Engineer: The target is a PorT family protein from a Flavobacteriales bacterium: MKKLFTILTVVALTTTISFAQTFGVNAGLNLANLTPGSDMQADMDDLEATSNMIIGISVGATGTFELSDVLDLNAGISYIQKGTTLSVDFTGDGEDENISTKLNFIDIAPSVSYKITNELSASIGTYVGFALSGTQDDLEIEIDMTTGELITTITSEAIDFEEDEIGTLDYGLNIGVSYVLNEMIAINAGYSLGLADLNAEGGEFDDEDYSQKTNGIYFSVGYLFGGGY

The starting binder is a nanobody: QVQLQESGGGLVQPGGSLRLSCAASGSDLDFHLQGWYRQDPGKGRELVALIFSGGAVAYAGSVKGRFTISRDNAKNTVYLEMSSLKPEDTAVYYCNAVRLRRLNALRGFWGQGTQVTVSS

Folding the sequences together gives this model.
Amino acid sequence: MKKLFTILTVVALTTTISFAQTFGVNAGLNLANLTPGSDMQADMDDLEATSNMIIGISVGATGTFELSDVLDLNAGISYIQKGTTLSVDFTGDGEDENISTKLNFIDIAPSVSYKITNELSASIGTYVGFALSGTQDDLEIEIDMTTGELITTITSEAIDFEEDEIGTLDYGLNIGVSYVLNEMIAINAGYSLGLADLNAEGGEFDDEDYSQKTNGIYFSVGYLFGGGY
Amino acid sequence: QVQLQESGGGLVQPGGSLRLSCAASGSDLDFHLQGWYRQDPGKGRELVALIFSGGAVAYAGSVKGRFTISRDNAKNTVYLEMSSLKPEDTAVYYCNAVRLRRLNALRGFWGQGTQVTVSS
């Protein structure tokens, strides 16, 4: 599955870039989360823990080849932040602790757009993402020897993908809409539906029931320009 | 596979004492936190006491000063020493262990429960 998905995504991207007629640059936000597998969700429910979105940035570029009056092929490459926040009241004091995982990816994303109007289009496509770096919050709970109160400390540490058993390959589907102003400015919104389990193969959580798959609601603004005359 | 087994429950008169034990067995017994919960029939589970991997402890307000949680790492066993027991402490007591890993991966383990009854 993932090798074929990756190969097809790369081929579609390469082909589209080679024949692109219009180019764009974009920047935006990715409201990212991870969807836990059923057993992990049940364990979270038992502890009254929740997974909450992070706000990540995205910056990217696109190339577009017009197939017809109503269809375009698109190829995108972007730097995009993904991740999640786990919220749980570990100490029982009524205050949630928030532990974030933040992951920085390079995504390649071919798509097909259908022009609904001159300004409005809808798209469907795929993406393949490669992890560059990330951070993981660590929670330590200690007792203050003077007061007897619990002290929570959250520190953020760089991720070592191999040692931390986190996969470096993400892939999935994108669906979106775009509204173009004056043939120059695109306002984009969409969803990324991750199909990859970000737990590393062979690790403790390499199990579909404990899988974690990315998802995201993204918004961006882009500037469109011609192919360079 | 991790298994948790509670023991030490029973019937005791008000003001009495009990010691609950939770023995962990299996592989990879490195837990982020362990604890005790209790449940009356038809109600949700209530936190009683927690012990963290670094040794810090926390208690529910209703049991502070009467219950003590401790851990013997050599035996992979967590204890709940209960004293000055009241009828309101009557419940099934469950031990719990939580493993937390990178990517916010979370896994919980529960024992089968042991009944504590405080009655004249």
């Amino acid at each position: 599955m993932k090798k074929l998905f990756t190969i097809l995504t790369v081929v579609a991207l390469t082909t589209t870039i080679s024949f692109a007629q219009t180019f764009g640059v974009n920047a935006g936000l990715n409201l990212a989360n991870l969807t836990p597998g059923s057993d992990m969700q049940a364990d979270m429910d038992d502890l009254e823990a929740t997974s909450n979105m992070i706000i990540g940035i995205s910056v990217g570029a696109t190339g577009t080849f017009e197939l017809s009056d109503v269809l375009d092929l698109n190829a995108g490459i972007s730097y995009i932040q993904k991740g999640t926040t786990l919220s749980v009241d570990f100490t029982g004091d009524g205050e949630d602790e928030n532990i974030s995982t933040k992951l920085n990816f390079i995504d390649i994303a071919p798509s097909v757009s259908y022009k609904i109007t001159n300004e409005l289009s809808a798209s469907i496509g795929t993406y393949v993402g490669f992890a560059l770096s990330g951070t993981q919050d660590d929670l330590e709970i200690e007792i203050d020897m003077t007061t007897g109160e619990l002290i929570t400390t959250i520190t953020s540490e760089a991720i070592d993908f191999e040692e931390d058993e986190i996969g470096t390959l993400d892939y999935g589907l994108n669906i979106g809409v775009s509204y173009v102003l004056n043939e120059m400015i695109a306002i984009n919104a969409g969803y990324s539906l991750g199909l990859a389990d970000l737990n590393a193969e062979g690790g403790e959580f390499d199990d579909e029931d404990y899988s974690q798959k990315t998802n995201g609601i993204y918004f961006s603004v882009g500037y469109l320009f011609g192919g360079g005359y | 596979q991790v298994q948790l087994q509670e023991s030490g429950g029973g019937l005791v008169q008000p003001g009495g004492s009990l010691r609950l034990s939770c023995a962990a067995s299996g592989s990879d017994l490195d837990f982020h936190l362990q604890g005790w919960y209790r449940q009356d029939p038809g109600k949700g589970r209530e936190l009683v006491a927690l012990i963290f991997s670094g040794g810090a402890v926390a208690y529910a307000g209703s049991v502070k000063g009467r219950f003590t949680i401790s851990r013997d790492n050599a035996k992979n066993t967590v204890y709940l020493e209960m004293s000055s027991l009241k009828p309101e402490d009557t419940a099934v007591y469950y031990c719990n262990a939580v493993r937390l890993r990178r990517l916010n991966a979370l896994r919980g383990f529960w024992g089968q429960g042991t009944q504590v009854t405080v009655s004249s």

What does the site look like?

Analyst: It mixes acidic residues, including D43, D138, D164 and E204, with hydrophobic ones such as L47, F90, I141 and F205. The binder's CDR3 makes most of the contacts, while CDR1 and CDR2 lie near target F90 and I141. Numbering runs sequentially along each chain, without an antibody scheme. None of these binders has been made or assayed, so all structures and outcomes are predictions. Each design is compared with the template, the best so far.

Engineer: Is predicted binding better after R102->Y + A105->K in CDR3, or not?

Analyst: Not. It's predicted to be far worse. Tyrosine loses the arginine's salt bridges to target D138 and D164, though it still rests against D164 and I166. The lysine keeps alanine's contact with target F205, reaches M40 and hydrogen-bonds to N199. Those gains don't rescue the pair, and neither edit can be blamed separately.

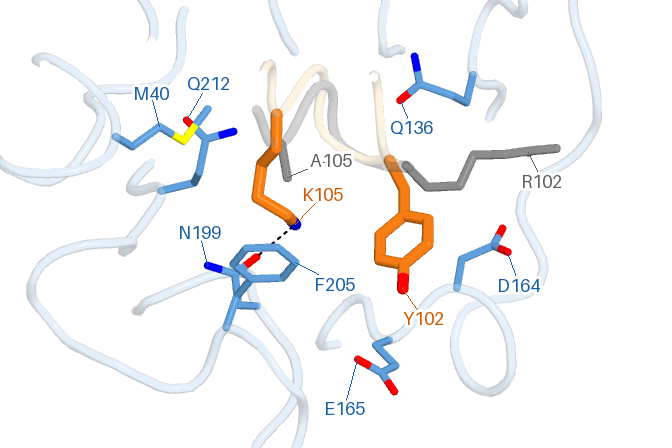
R102->Y + A105->K near target M40, D164, N199 and F205, with old side chains gray, new ones orange and target residues blue. Throughout, dashed lines are the polar contacts of just the one model drawn; the text goes by what most predictions agree on, which may be fewer bonds.

Engineer: If we introduce N104->S + L106->I in CDR3, should we expect improvement?

Analyst: No, expect a decline. Serine still hydrogen-bonds to target I99 and T101, but loses the asparagine's bond to Q136 and its contact with L86. Isoleucine keeps target M44 and L47, trading D43 for L86, V88 and F90. Binder R102 also loses its salt bridge to target D138.

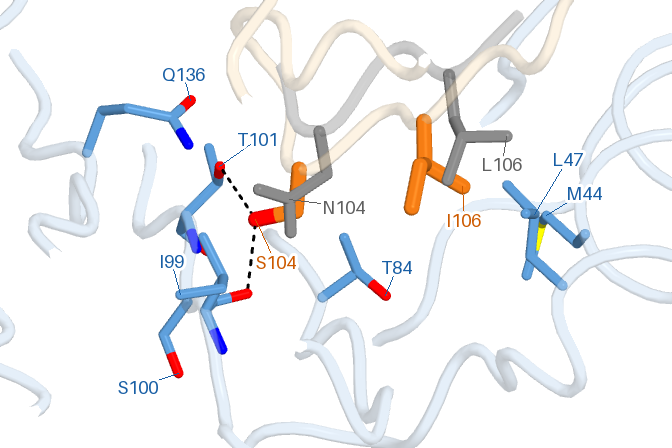
N104->S + L106->I among target M44, L47, I99, T101 and Q136.

Engineer: Can N104->S alone be regarded as beneficial?

Analyst: No, it is predicted to be detrimental. The shorter side chain again misses target Q136 and L86, despite new backbone hydrogen bonds with T101. Serine may simply suit this polar spot less well. It could account for the previous decline, leaving the isoleucine's effect unresolved.

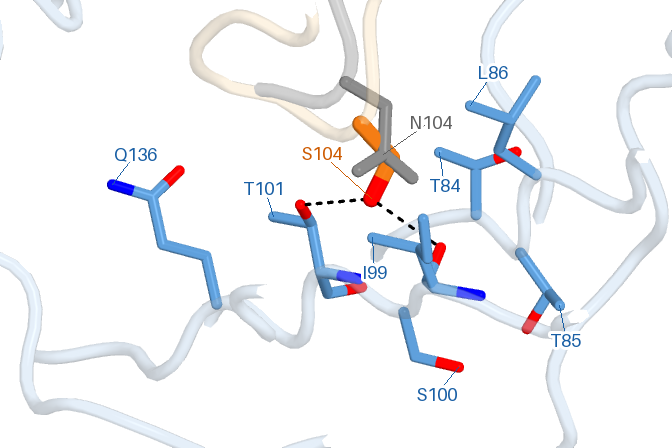
N104->S beside target L86, I99, T101 and Q136.

Engineer: Classify V98->I, in CDR3, as enhancing, reducing or neutral for predicted affinity.

Analyst: Neutral, as modelled. Both branched hydrophobic side chains lean on target L47, and the extra carbon finds no new partner. The template keeps valine.

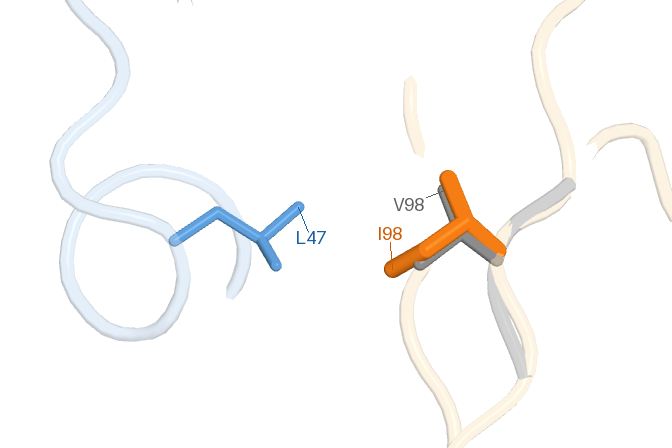
V98->I next to target L47.

Engineer: Is modelled binding better after R102->P, or not?

Analyst: Not better; about unchanged in the prediction, so arginine stays. Proline gives up the salt bridges to target D138 and D164, retaining only a contact with D164. Those bridges seem dispensable, perhaps because exposed charges are nearly as well satisfied by water. Their loss alone probably doesn't explain the drop with R102->Y + A105->K.

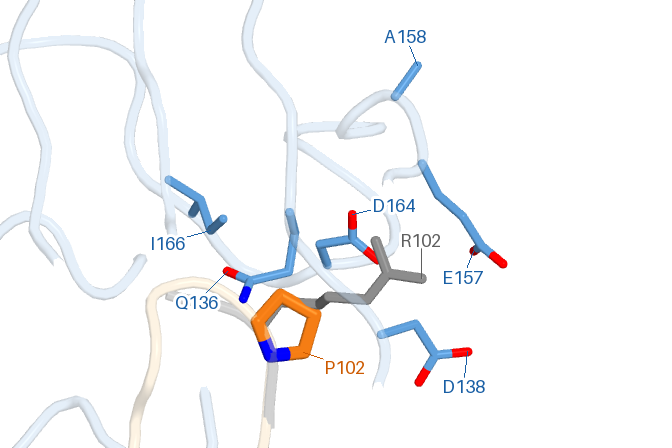
R102->P near target Q136, D138, D164 and I166.

Engineer: With V57->I in CDR2 + R99->Q in CDR3, should we expect a better binder?

Analyst: No, expect a worse one. Position 57 only grazes target L150 with either residue. Glutamine loses the salt bridge to target E204 and just brushes F205, while binder L103 slips from target L34 and Q212. Either the lost charge or that shift could matter, but the edits aren't separated.

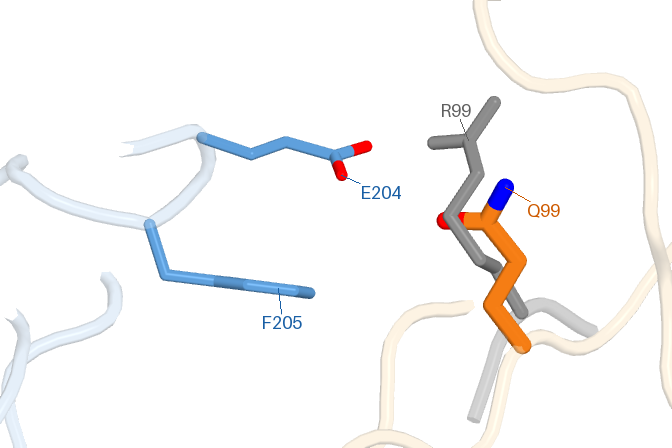
R99->Q beside target E204 and F205.

Engineer: Can R101->H, in CDR3, be regarded as helpful for engaging the target?

Analyst: No, the prediction is that it hurts. Histidine keeps the contact with target F205 but loses the salt bridge to E204, and binder L103 loses target N199 and Q212. A short, mostly uncharged ring seems a poor substitute for arginine beside this glutamate.

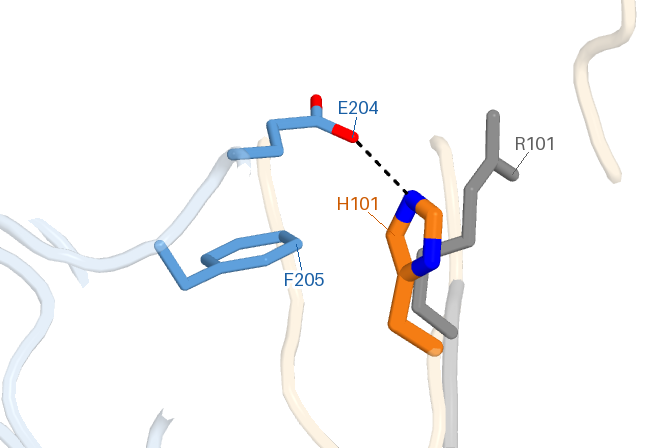
R101->H beside target E204 and F205.

Engineer: How would you classify R101->L + R102->P?

Analyst: Affinity-reducing, by prediction. Leucine touches target F205 but cannot pair with E204. Proline sits against target I166 and F205, without the bridges to D138 and D164. Since proline alone is tolerated and histidine at 101 is not, losing binder R101 is the likelier cause.

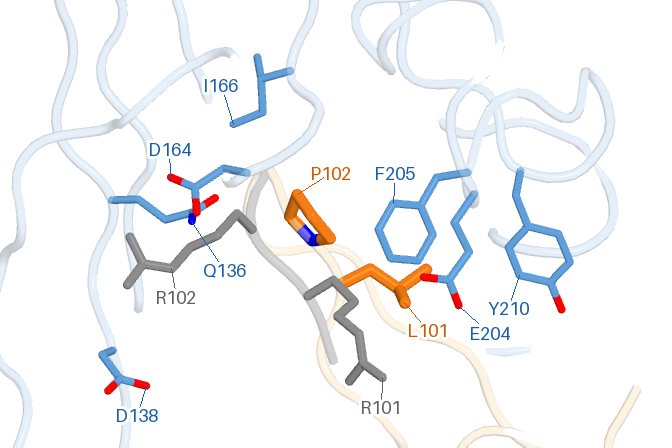
R101->L + R102->P near target D138, D164, I166, E204 and F205.

Engineer: Is predicted binding better after F52->Y in CDR2 + L106->P in CDR3, or not?

Analyst: Not. It's computed to be much worse. Tyrosine hydrogen-bonds to the backbone of target F90 and gains L150, but loses T91. Proline keeps target M44 and L47 and swaps D43 for L86, while binder R102 loses target Q136 and D138. Proline's constrained backbone may distort the loop, though the tyrosine could share the blame.

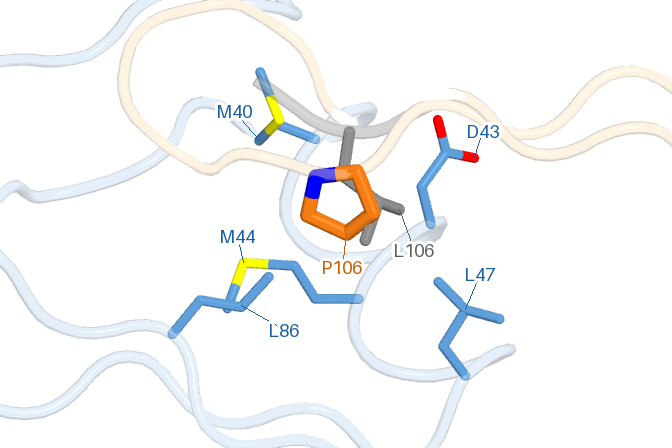
L106->P among target D43, M44, L47 and L86.

Engineer: If we introduce H32->F in CDR1, should we expect improvement?

Analyst: Yes, improvement is expected. Histidine only skims target F90 and L139, whereas phenylalanine settles against both. A nonpolar ring plausibly suits these hydrophobic neighbours better. This design becomes the template.

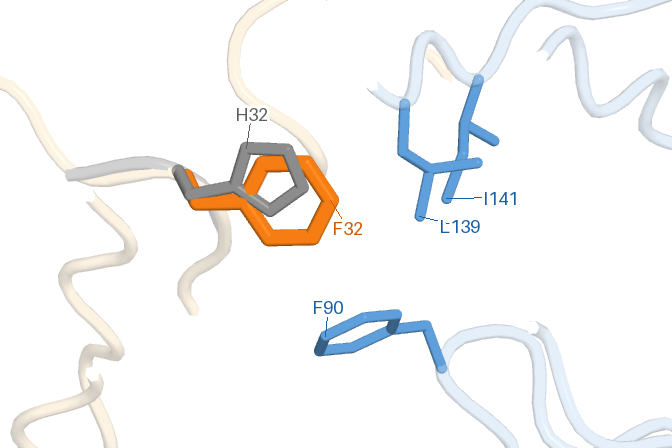
H32->F near target F90, L139 and I141.

Engineer: Can L33->R in CDR1 + G108->A in CDR3 be regarded as beneficial?

Analyst: Yes, the pair is predicted to be beneficial. Arginine preserves leucine's contact with target F90 and adds a hydrogen bond to its backbone. Alanine keeps the backbone hydrogen bond to target D43 and adds packing there. Binder L47, L50 and F52 gain target G92, T91 and L150 respectively, and binder D28 is no longer near the like-charged target E204, although binder F32 loses its packing. Neither edit gets sole credit, and both join F32 in the template.

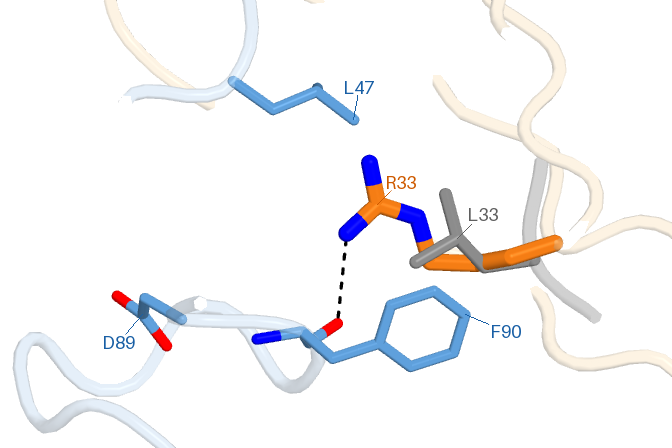
L33->R near target L47, D89 and F90.

Engineer: Classify N104->G by its predicted effect on affinity.

Analyst: Neutral in the model, so asparagine stays. Glycine sheds the contacts with target T84, L86 and I99 and the bond to Q136, but its backbone hydrogen-bonds to T101 and Q212. Lost side-chain contacts therefore can't fully explain serine's decline on the earlier template. Glycine's flexibility may allow a compensating fit.

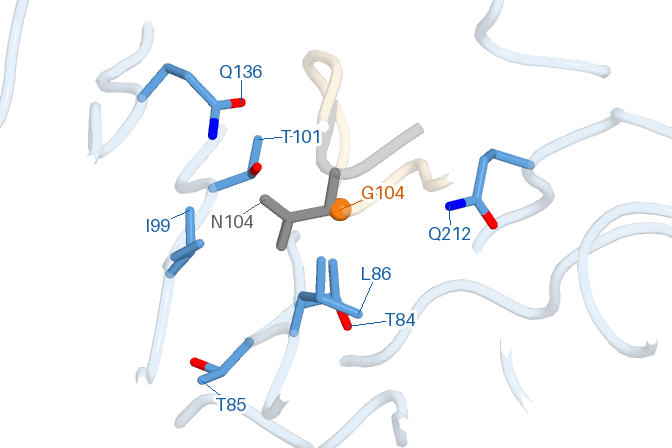
N104->G among target T84, L86, I99, T101, Q136 and Q212.

Engineer: Is modelled binding better after L106->G, or not?

Analyst: Not. It's predicted to fall sharply. Leucine rests against target D43, M44 and L47, while glycine makes only glancing contacts in that area. Binder R33 and F52 also lose their packing against target F90. This suggests that leucine's bulk against the helical patch helps seat the wider interface.

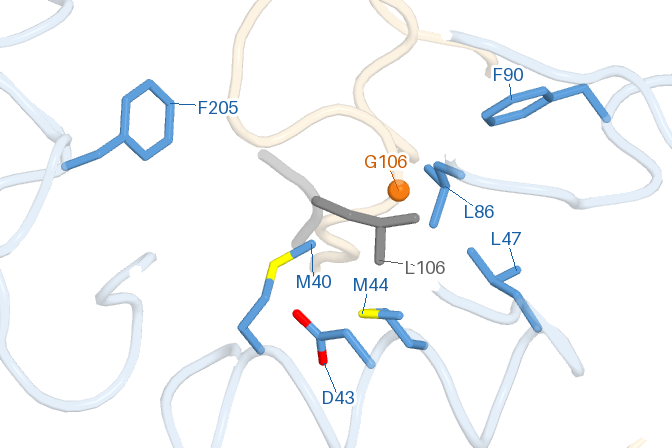
L106->G near target M40, D43, M44, L47 and F90.

Engineer: Should we expect R99->Q + R102->P to improve the binder?

Analyst: No, expect no meaningful change, and the template stands. These positions lose their salt bridges to target E204, D138 and D164, though proline touches D164 and I166, and binder F32 regains target F90 and L139. Arginine 99 thus looks dispensable here. The contacts don't settle whether the earlier decline reflects V57->I or the different background.

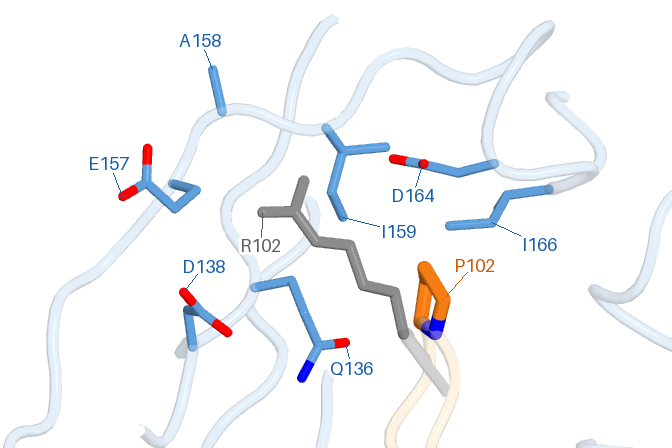
R102->P near target Q136, D138, A158, D164 and I166.

Engineer: Can F52->L in CDR2 + L100->M in CDR3 be regarded as beneficial?

Analyst: No, the pair is predicted to be detrimental. Phenylalanine spans target F90, T91, I141 and L150, whereas leucine reaches only I141. Methionine keeps target F90 and adds L86. The lost aromatic surface is the likelier cause, though neither edit appears alone.

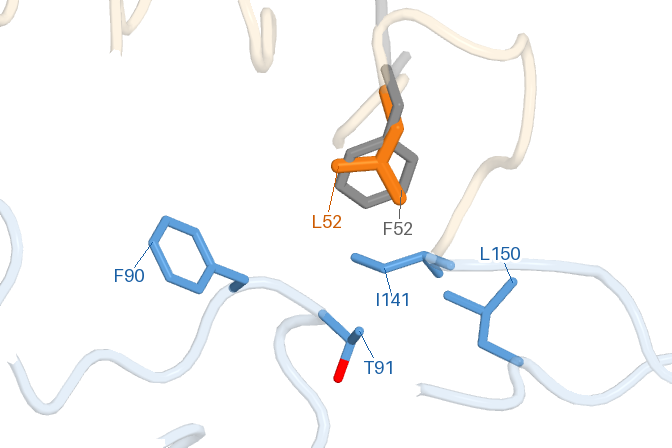
F52->L among target F90, T91, I141 and L150.

Engineer: Which design is best overall?

Analyst: The one carrying H32->F + L33->R + G108->A. It is predicted to bind far better than the start, with a confidently modelled interface. Its sequence is: QVQLQESGGGLVQPGGSLRLSCAASGSDLDFFRQGWYRQDPGKGRELVALIFSGGAVAYAGSVKGRFTISRDNAKNTVYLEMSSLKPEDTAVYYCNAVRLRRLNALRAFWGQGTQVTVSS

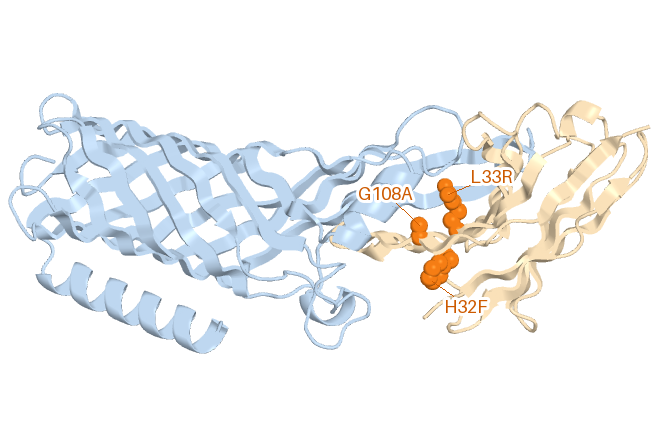
The whole final complex, with the target pale blue, the binder pale orange and side chains that differ from the start as orange spheres.

Engineer: So what does this target want from a binder?

Analyst: The predictions favor hydrophobic bulk at binder 106, against target M44 and L47, and arginine at 101, paired with target E204. Binder L103 sits among target L34, I166 and L198 in the final model, though no edit probes it. Around target F90, they favor phenylalanine at binder 32 and, less certainly, 52. Arginine at 33, bonding to the target backbone, is favored together with alanine at 108, against target D43.

Not every salt bridge counts: binder 102 tolerates proline, and 99 accepts glutamine alongside it. Position 98 takes valine or isoleucine, and 104 asparagine or glycine. The predictions argue against glycine at 106, serine at 104 and giving up arginine at 101. Proline at 106, tyrosine or leucine at 52, and tyrosine at 102 with lysine at 105 are also suspect, but only on the evidence of paired edits.